The target, an ESAT-6-like protein from Kutzneria: MASNTKLTPDEVRSIAQKHNALADEVTSDQSRLRSTISQLTSVNKGQMMTKLIAVHQDWDKAMSDVVSNLHTMANTLSSAASDLQSHDESNASSVSL

The starting design, an 85-residue minibinder: GPEEVSEELLRKKVKFLLKRNFKAGKAFFKFAKKFYRSGDPVAKQQFRQFFRIAKLMADLLEDDDEEFEELLEEAEEFLEEEEEQ

A model of the two together, with the target as the first chain:
């Protein structure tokens, strides 16, 4: 998406929805990846597959953090859109990290 | 009878899911840059972790898929570009 200087509340909400949709897709893929790796390591018992199990645990944790941050970003954007729409000058969508 | 699930098919499925998860991490990094602040260190750190772990998993799967390797190279260039800011 190209950089814009101003967005309407509806455009901000659309971006929030894209973050949530991506988070849901990642969550589904995490479950499928976990199951598929379990199947792979049951038919291949080599030492490299033992390392794959351990590395996958790190991957799964990292992707869970991405999912959480995508949801947080979506919530932040939705709140900003609501603040913009309410026309509250004293609280115009100040979201800081 | 039930379909025999070959190791090659399982490796392909893992790689496909890794590609999708890796694209999600790249998209997350782009979203964080655009909407929170350029160079968000948390998002950048998470994307570097994705990149490192994805490369380790590809090596362990004995992956020779040029398409996935190109995705990893693109991600590395993307991270370097963000640091040259």
């Amino acid at each position: 998406m190209a950089s814009n200087t101003k967005l309407t509340p509806d455009e901000v909400r659309s971006i929030a929805q894209k973050h949530n949709a991506l988070a849901d897709e990642v969550t589904s893929d995490q479950s499928r990846l976990r199951s598929t790796i379990s199947q792979l390591t049951s038919v291949n018992k080599g030492q490299m597959m033992t390392k794959l199990i351990a590395v996958h645990q790190d991957w799964d944790k990292a992707m869970s953090d991405v999912v959480s941050n995508l949801h947080t970003m979506a919530n932040t954007l939705s709140s900003a859109a609501s603040d913009l729409q309410s026309h509250d000058e004293s609280n115009a969508s100040s979201v800081s990290l | 009878g039930p379909e025999e699930v070959s190791e090659e098919l399982l490796r392909k499925k893992v790689k496909f899911l890794l590609k999708r998860n890796f694209k999600a991490g790249k998209a997350f990094f782009k979203f964080a840059k655009k909407f929170y602040r350029s160079g968000d260190p948390v998002a950048k750190q998470q994307f570097r972790q994705f990149f490192r772990i994805a490369k380790l998993m590809a090596d362990l799967l004995e992956d020779d898929d040029e398409e996935f390797e190109e995705l990893l190279e693109e991600a590395e260039e993307f991270l370097e570009e963000e640091e040259e800011q």

The site runs along the target's helices. Its hydrophobic stretch includes L33, I37, L40, L52, W59, M63 and M73, with polar residues such as H19, D29 and N69 alongside. The binder lays its first two helices against this surface.

Each candidate makes one or two swaps in the template, the best binder so far, and is compared with it. All structures and binding effects here are computed, and only experiments could confirm them.

Problem: The candidate with N21→Q and F28→Y is predicted to bind about as well as the starting template. True or false?

Solution: False; it is predicted to bind far better, and becomes the template. Both swaps sit in helix 1. The longer Q21 keeps the hydrogen bond to target W59 and the packing against W59 and M63, and also reaches D29. Y28 keeps the ring's contacts with target V66, N69, L70 and M73 while adding a hydrogen bond to N69. Either extension could help, and their shares can't be separated.

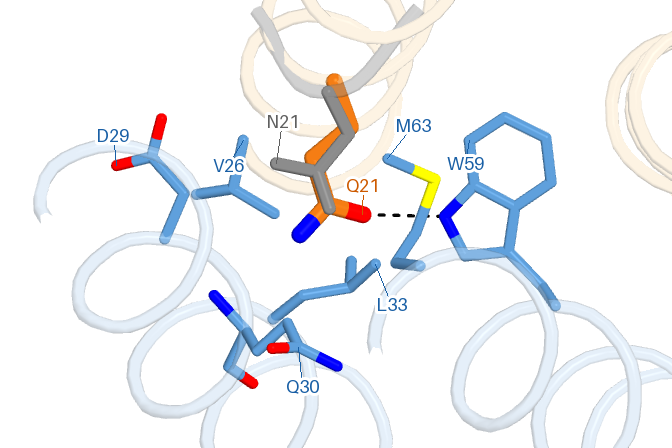
N21→Q near target D29, W59 and M63, with the old side chain gray, the new one orange and target residues blue. The close-ups each come from a single predicted structure, whose polar contacts are dashed; the text follows the consensus of the predictions, so the two can differ.

Problem: Should I prioritize F50→A when choosing which binders to make?

Solution: Yes, predicted binding rises, and the swap joins the template. In helix 2, F50 lies against target W59 and M63, whereas alanine touches only W59. Meanwhile, binder Q21 gains a hydrogen bond to the backbone of target D29. Removing the bulky ring may let the helices settle more comfortably.

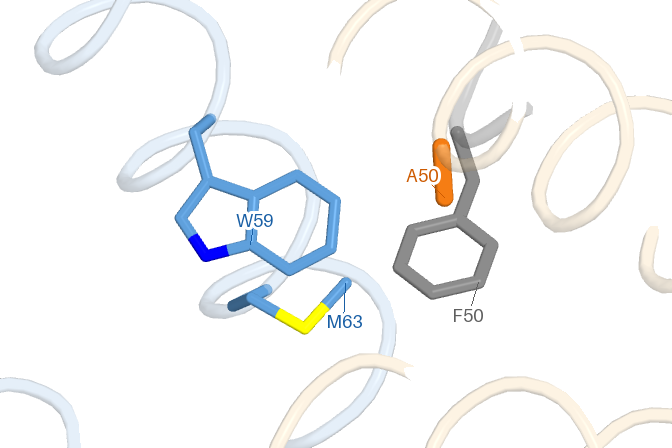
F50→A beside target W59 and M63.

Problem: L17→K with Q46→F: good idea or bad idea for binding?

Solution: Bad idea; predicted binding drops sharply, and the template stays. Binder L17, in helix 1, rests against target D29, R32 and L33, while Q46, in helix 2, hydrogen-bonds to target N69. The candidate has no reliable pose, so its contacts are unknown. A positive charge near R32 could hurt, as could a ring unable to make that hydrogen bond.

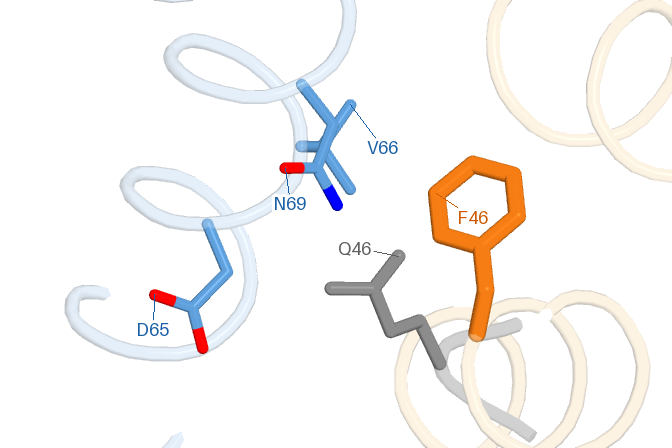
Q46→F, overlaid on the template's pose, near target D65, V66 and N69.

Problem: Is binding preserved with F31→G?

Solution: Yes, it is essentially preserved in the prediction, and the template is unchanged. The helix 1 phenylalanine covers target H19, L22 and L70, while glycine only grazes M73. Losing the whole ring at so little cost suggests it contributes little overall.

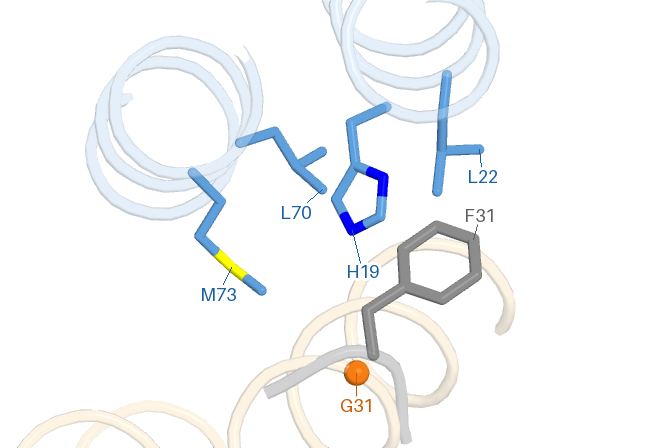
F31→G among target H19, L22, L70 and M73.

Problem: Does the candidate with G25→A and M57→L improve on the template?

Solution: Yes, predicted binding improves, and both swaps carry forward. In helix 1, G25 has no steady target contact, and alanine just brushes target M63 and V66. In helix 2, L57 keeps methionine's contacts with target V55 and W59 but gives up L52 and H56. Binder L18 also gains target L33. Alanine may steady the helix, or leucine may fit more neatly; the pair doesn't tell us which.

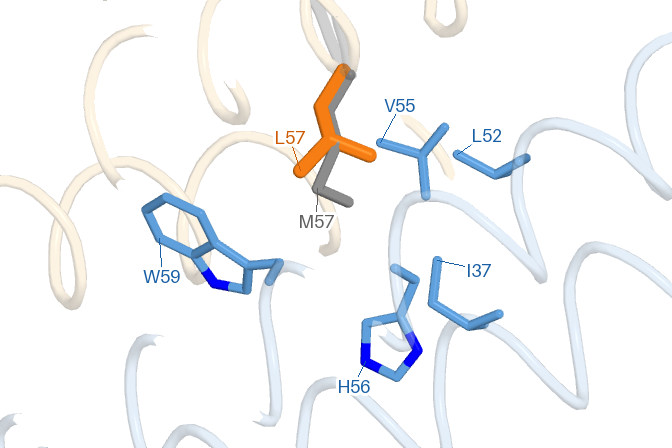
M57→L near target L52, V55, H56 and W59.

Problem: Is F31→S favourable or unfavourable for binding?

Solution: Favourable, by prediction, and S31 enters the template. Serine gives up the ring's contacts with target L22 and L70, but still touches H19 and now hydrogen-bonds to it. Since glycine brought no gain in the previous template, the hydroxyl probably matters more than simply being small.

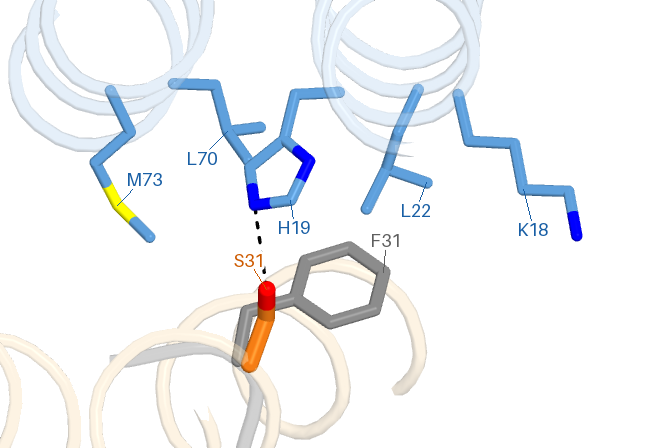
F31→S near target H19, L22 and L70.

Problem: The L18→F candidate and the template are predicted to bind about equally. True or false?

Solution: False; the candidate is predicted to bind worse and is dropped. Leucine in helix 1 touches target L33 and W59. Phenylalanine keeps both and adds I37 and H56, but binder A54 loses touch with W59. The ring may crowd this spot, so more contacts need not mean a better fit.

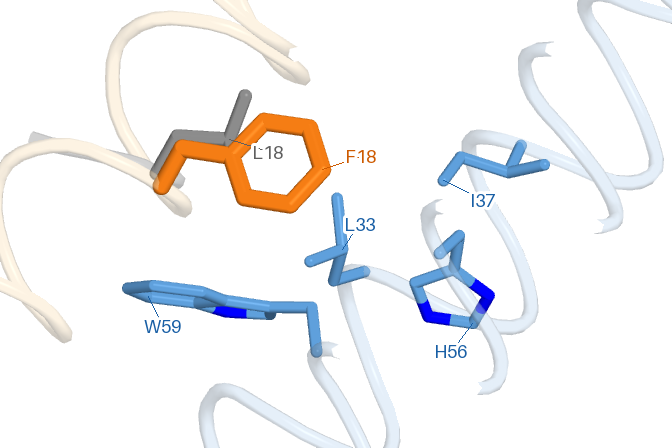
L18→F among target L33, I37, H56 and W59.

Problem: Does A43→S with L60→V deserve priority for making?

Solution: No, predicted binding falls steeply, and neither swap is kept. Both are in helix 2, where position 43 has no steady target contact either way. L60 spans target M48, K51, L52 and V55, but the shorter valine reaches only K51 and L52. That lost coverage is a plausible cause, though both new residues also favor helices less than those they replace.

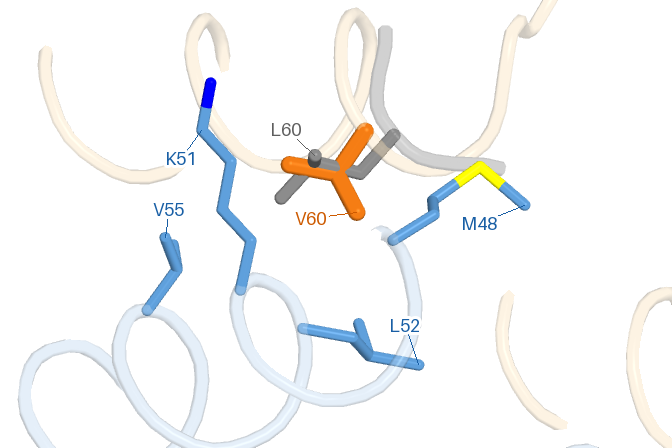
L60→V near target M48, K51, L52 and V55.

Problem: How about I53→W, good idea or bad?

Solution: Bad; modelled binding drops, so I53 stays. Both side chains lie against target D58 and W59 from helix 2, and binder L56 gains a contact with target V55. The contacts don't explain the loss, although tryptophan may simply be too bulky here.

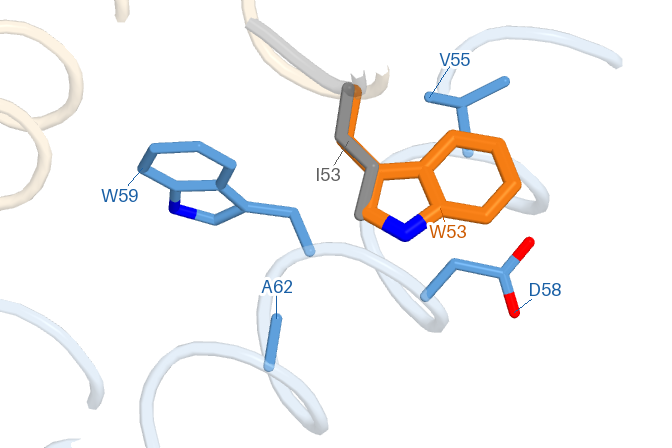
I53→W beside target D58 and W59.

Problem: Does binding hold up with Q46→L?

Solution: No, it is predicted to weaken, and the template keeps Q46. Leucine trades the hydrogen bond to target N69 for packing against A62, D65 and V66. Binder A32 also loses target M73, while F35 picks it up. Both hydrophobic replacements at position 46 appear in weaker candidates, which suggests that N69 is better served by a polar partner.

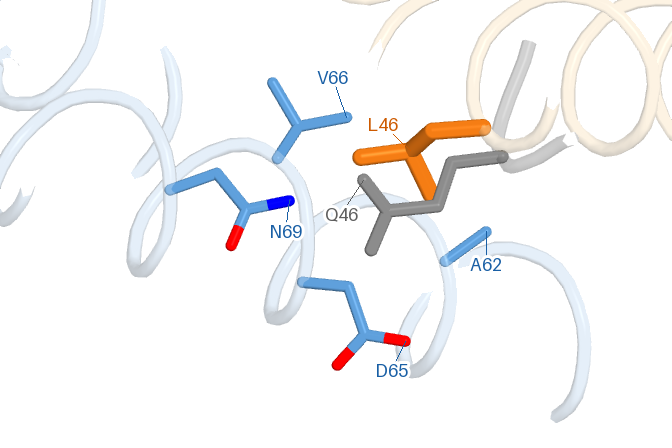
Q46→L near target A62, D65, V66 and N69.

Problem: Compared with the template, does V14→I with L18→F bind better?

Solution: No, predicted binding declines, and the pair is set aside. In helix 1, I14 keeps valine's contacts with target L33, T36 and I37 and adds L40. F18 touches only W59 this time, losing leucine's contact with L33. L18→F is the likelier cause, since it also does worse alone.

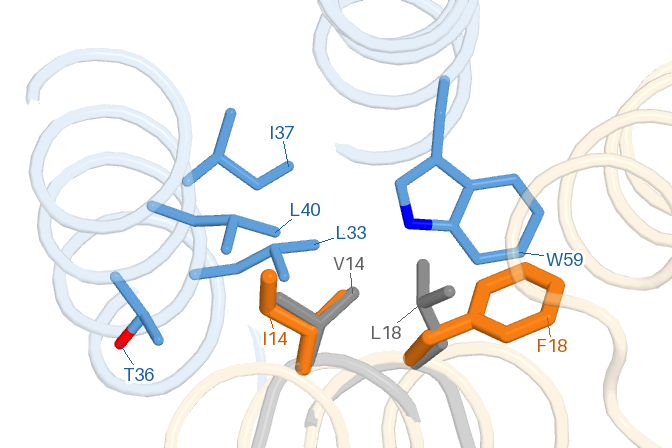
V14→I and L18→F near target L33, T36, I37, L40 and W59.

Problem: Is S31→F with L60→V favourable or unfavourable?

Solution: Unfavourable in the prediction, so the template stands. The restored ring lies against target K18, H19 and L22 but cannot make serine's hydrogen bond to H19. V60 holds target M48, K51 and L52 and again misses V55. Valine here has now appeared in two weaker candidates, though never alone.

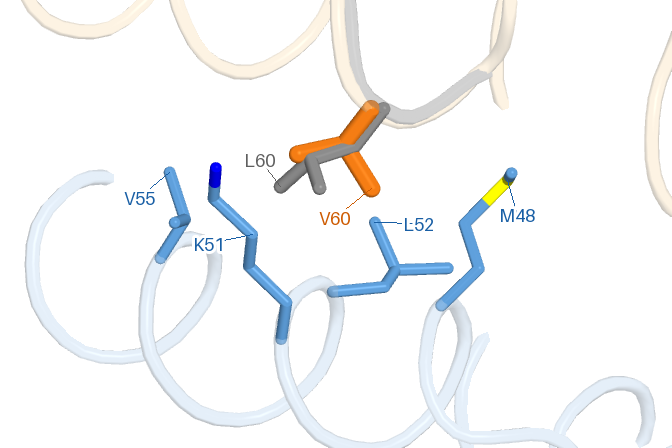
L60→V beside target M48, K51, L52 and V55.

Problem: The L61→Y candidate is predicted to bind about as well as the template. True or false?

Solution: True, and the template keeps L61. From the loop after helix 2, tyrosine retains leucine's contact with target L52 and adds packing and a hydrogen bond to H56. Binder L18 shifts from target L33 to H56. The gains may be offset by that rearrangement, or by the cost of taking polar groups out of water.

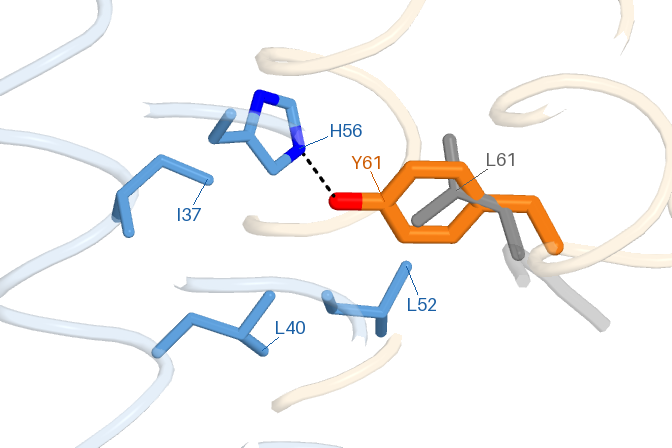
L61→Y near target L52 and H56.

Problem: Should V14→I with S31→F move up the queue?

Solution: There is no particular reason; predicted binding is about the same, and neither swap is adopted. I14 again adds target L40, while F31 rests against target H19 and L22 without the hydrogen bond. Isoleucine might compensate for losing serine, or serine's advantage may be modest. The result also points toward L60→V as the problem in the earlier pairing with S31→F.

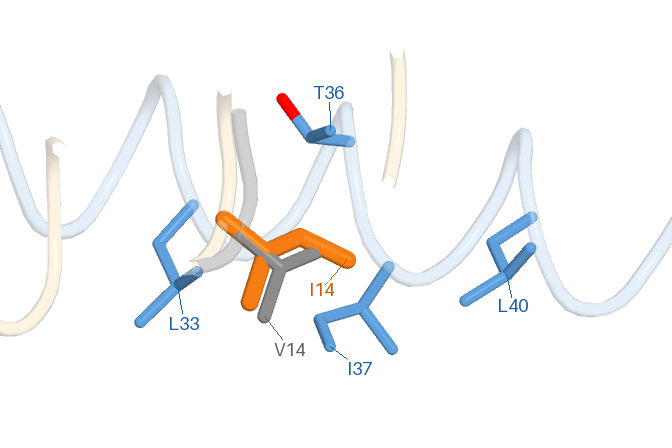
V14→I among target L33, T36, I37 and L40.

Problem: And A27→E, good idea or bad for binding?

Solution: Neither, really. Computed binding holds steady, and A27 stays. Alanine and glutamate both only skim target L22 from helix 1. The new charge finds no partner on the target and can probably remain in water at the edge of the interface.

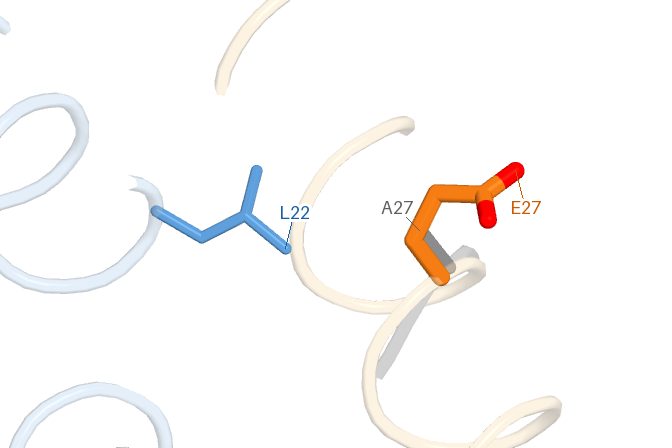
A27→E near target L22.

Problem: Is binding preserved with Q21→L and F22→L?

Solution: No, predicted binding is greatly reduced, and both swaps are discarded. Binder L21 still touches target D29, W59 and M63, with V26 replacing Q30, but loses glutamine's hydrogen bonds to W59 and the D29 backbone. Next door, leucine hardly reaches W59, where F22 packed against it. Both changes loosen the hold on this tryptophan, a likely reason for the fall, though neither is tested alone.

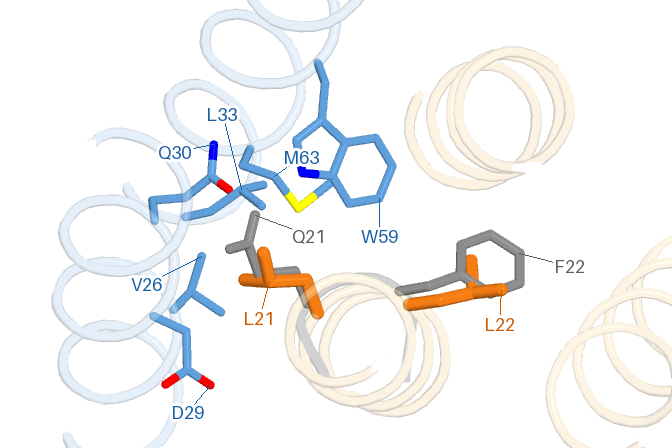
Q21→L and F22→L near target V26, D29, Q30, W59 and M63.

Problem: Does V14→I with F78→L improve binding over the template?

Solution: No, predicted binding is on a par, and the template remains. I14 once more extends to target L40, while position 78, in helix 3, makes no steady target contact with either side chain. With no improvement in any of its pairings, isoleucine at 14 looks tolerated rather than helpful.

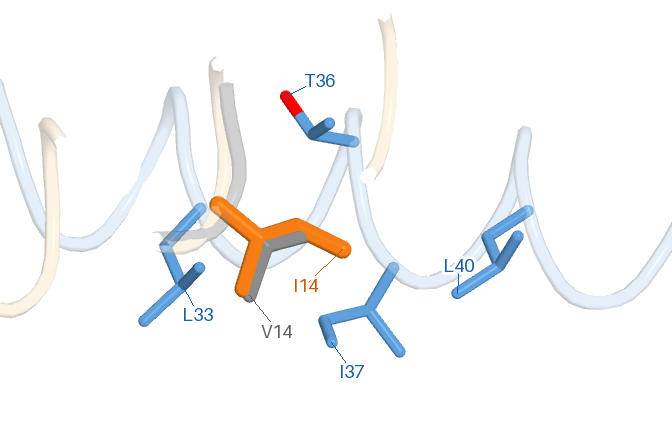
V14→I beside target L33, T36, I37 and L40.

The best design overall carries N21→Q, G25→A, F28→Y, F31→S, F50→A and M57→L. It is predicted to bind far better than the start, with a confidently modelled interface.

Its sequence: GPEEVSEELLRKKVKFLLKRQFKAAKAYFKSAKKFYRSGDPVAKQQFRQAFRIAKLLADLLEDDDEEFEELLEEAEEFLEEEEEQ

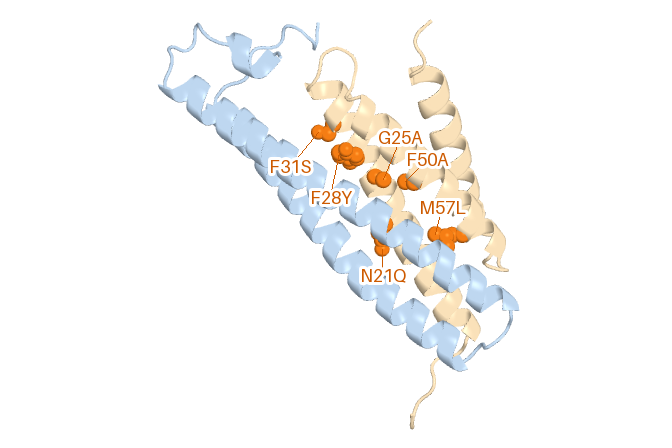
The final complex, with the target pale blue, the binder pale orange and side chains that differ from the start as orange spheres.

For this target, the predictions favor a close hydrophobic fit around W59, supported by well-placed hydrogen bonds. Binder L18, F22, I53, A54 and L57 surround that tryptophan, with a small alanine preferred at position 50. Binder V14 and L17 cover the region around target L33, and leucine at 60 spans the patch from target M48 to V55.

The favored polar partners are binder Q21 for target W59 and the D29 backbone, Y28 and Q46 for target N69, and S31 for target H19. The evidence for Q21 and Y28 comes only from paired swaps.

The predictions argue against large aromatic rings at binder positions 18, 50 and 53 and hydrophobic replacements at 46. Less directly, they also disfavor valine at 60, lysine at 17, and leucines at 21 and 22 together. Positions 14, 27, 61 and 78 appear to tolerate the swaps tried, but extra contacts alone are no promise of better predicted binding.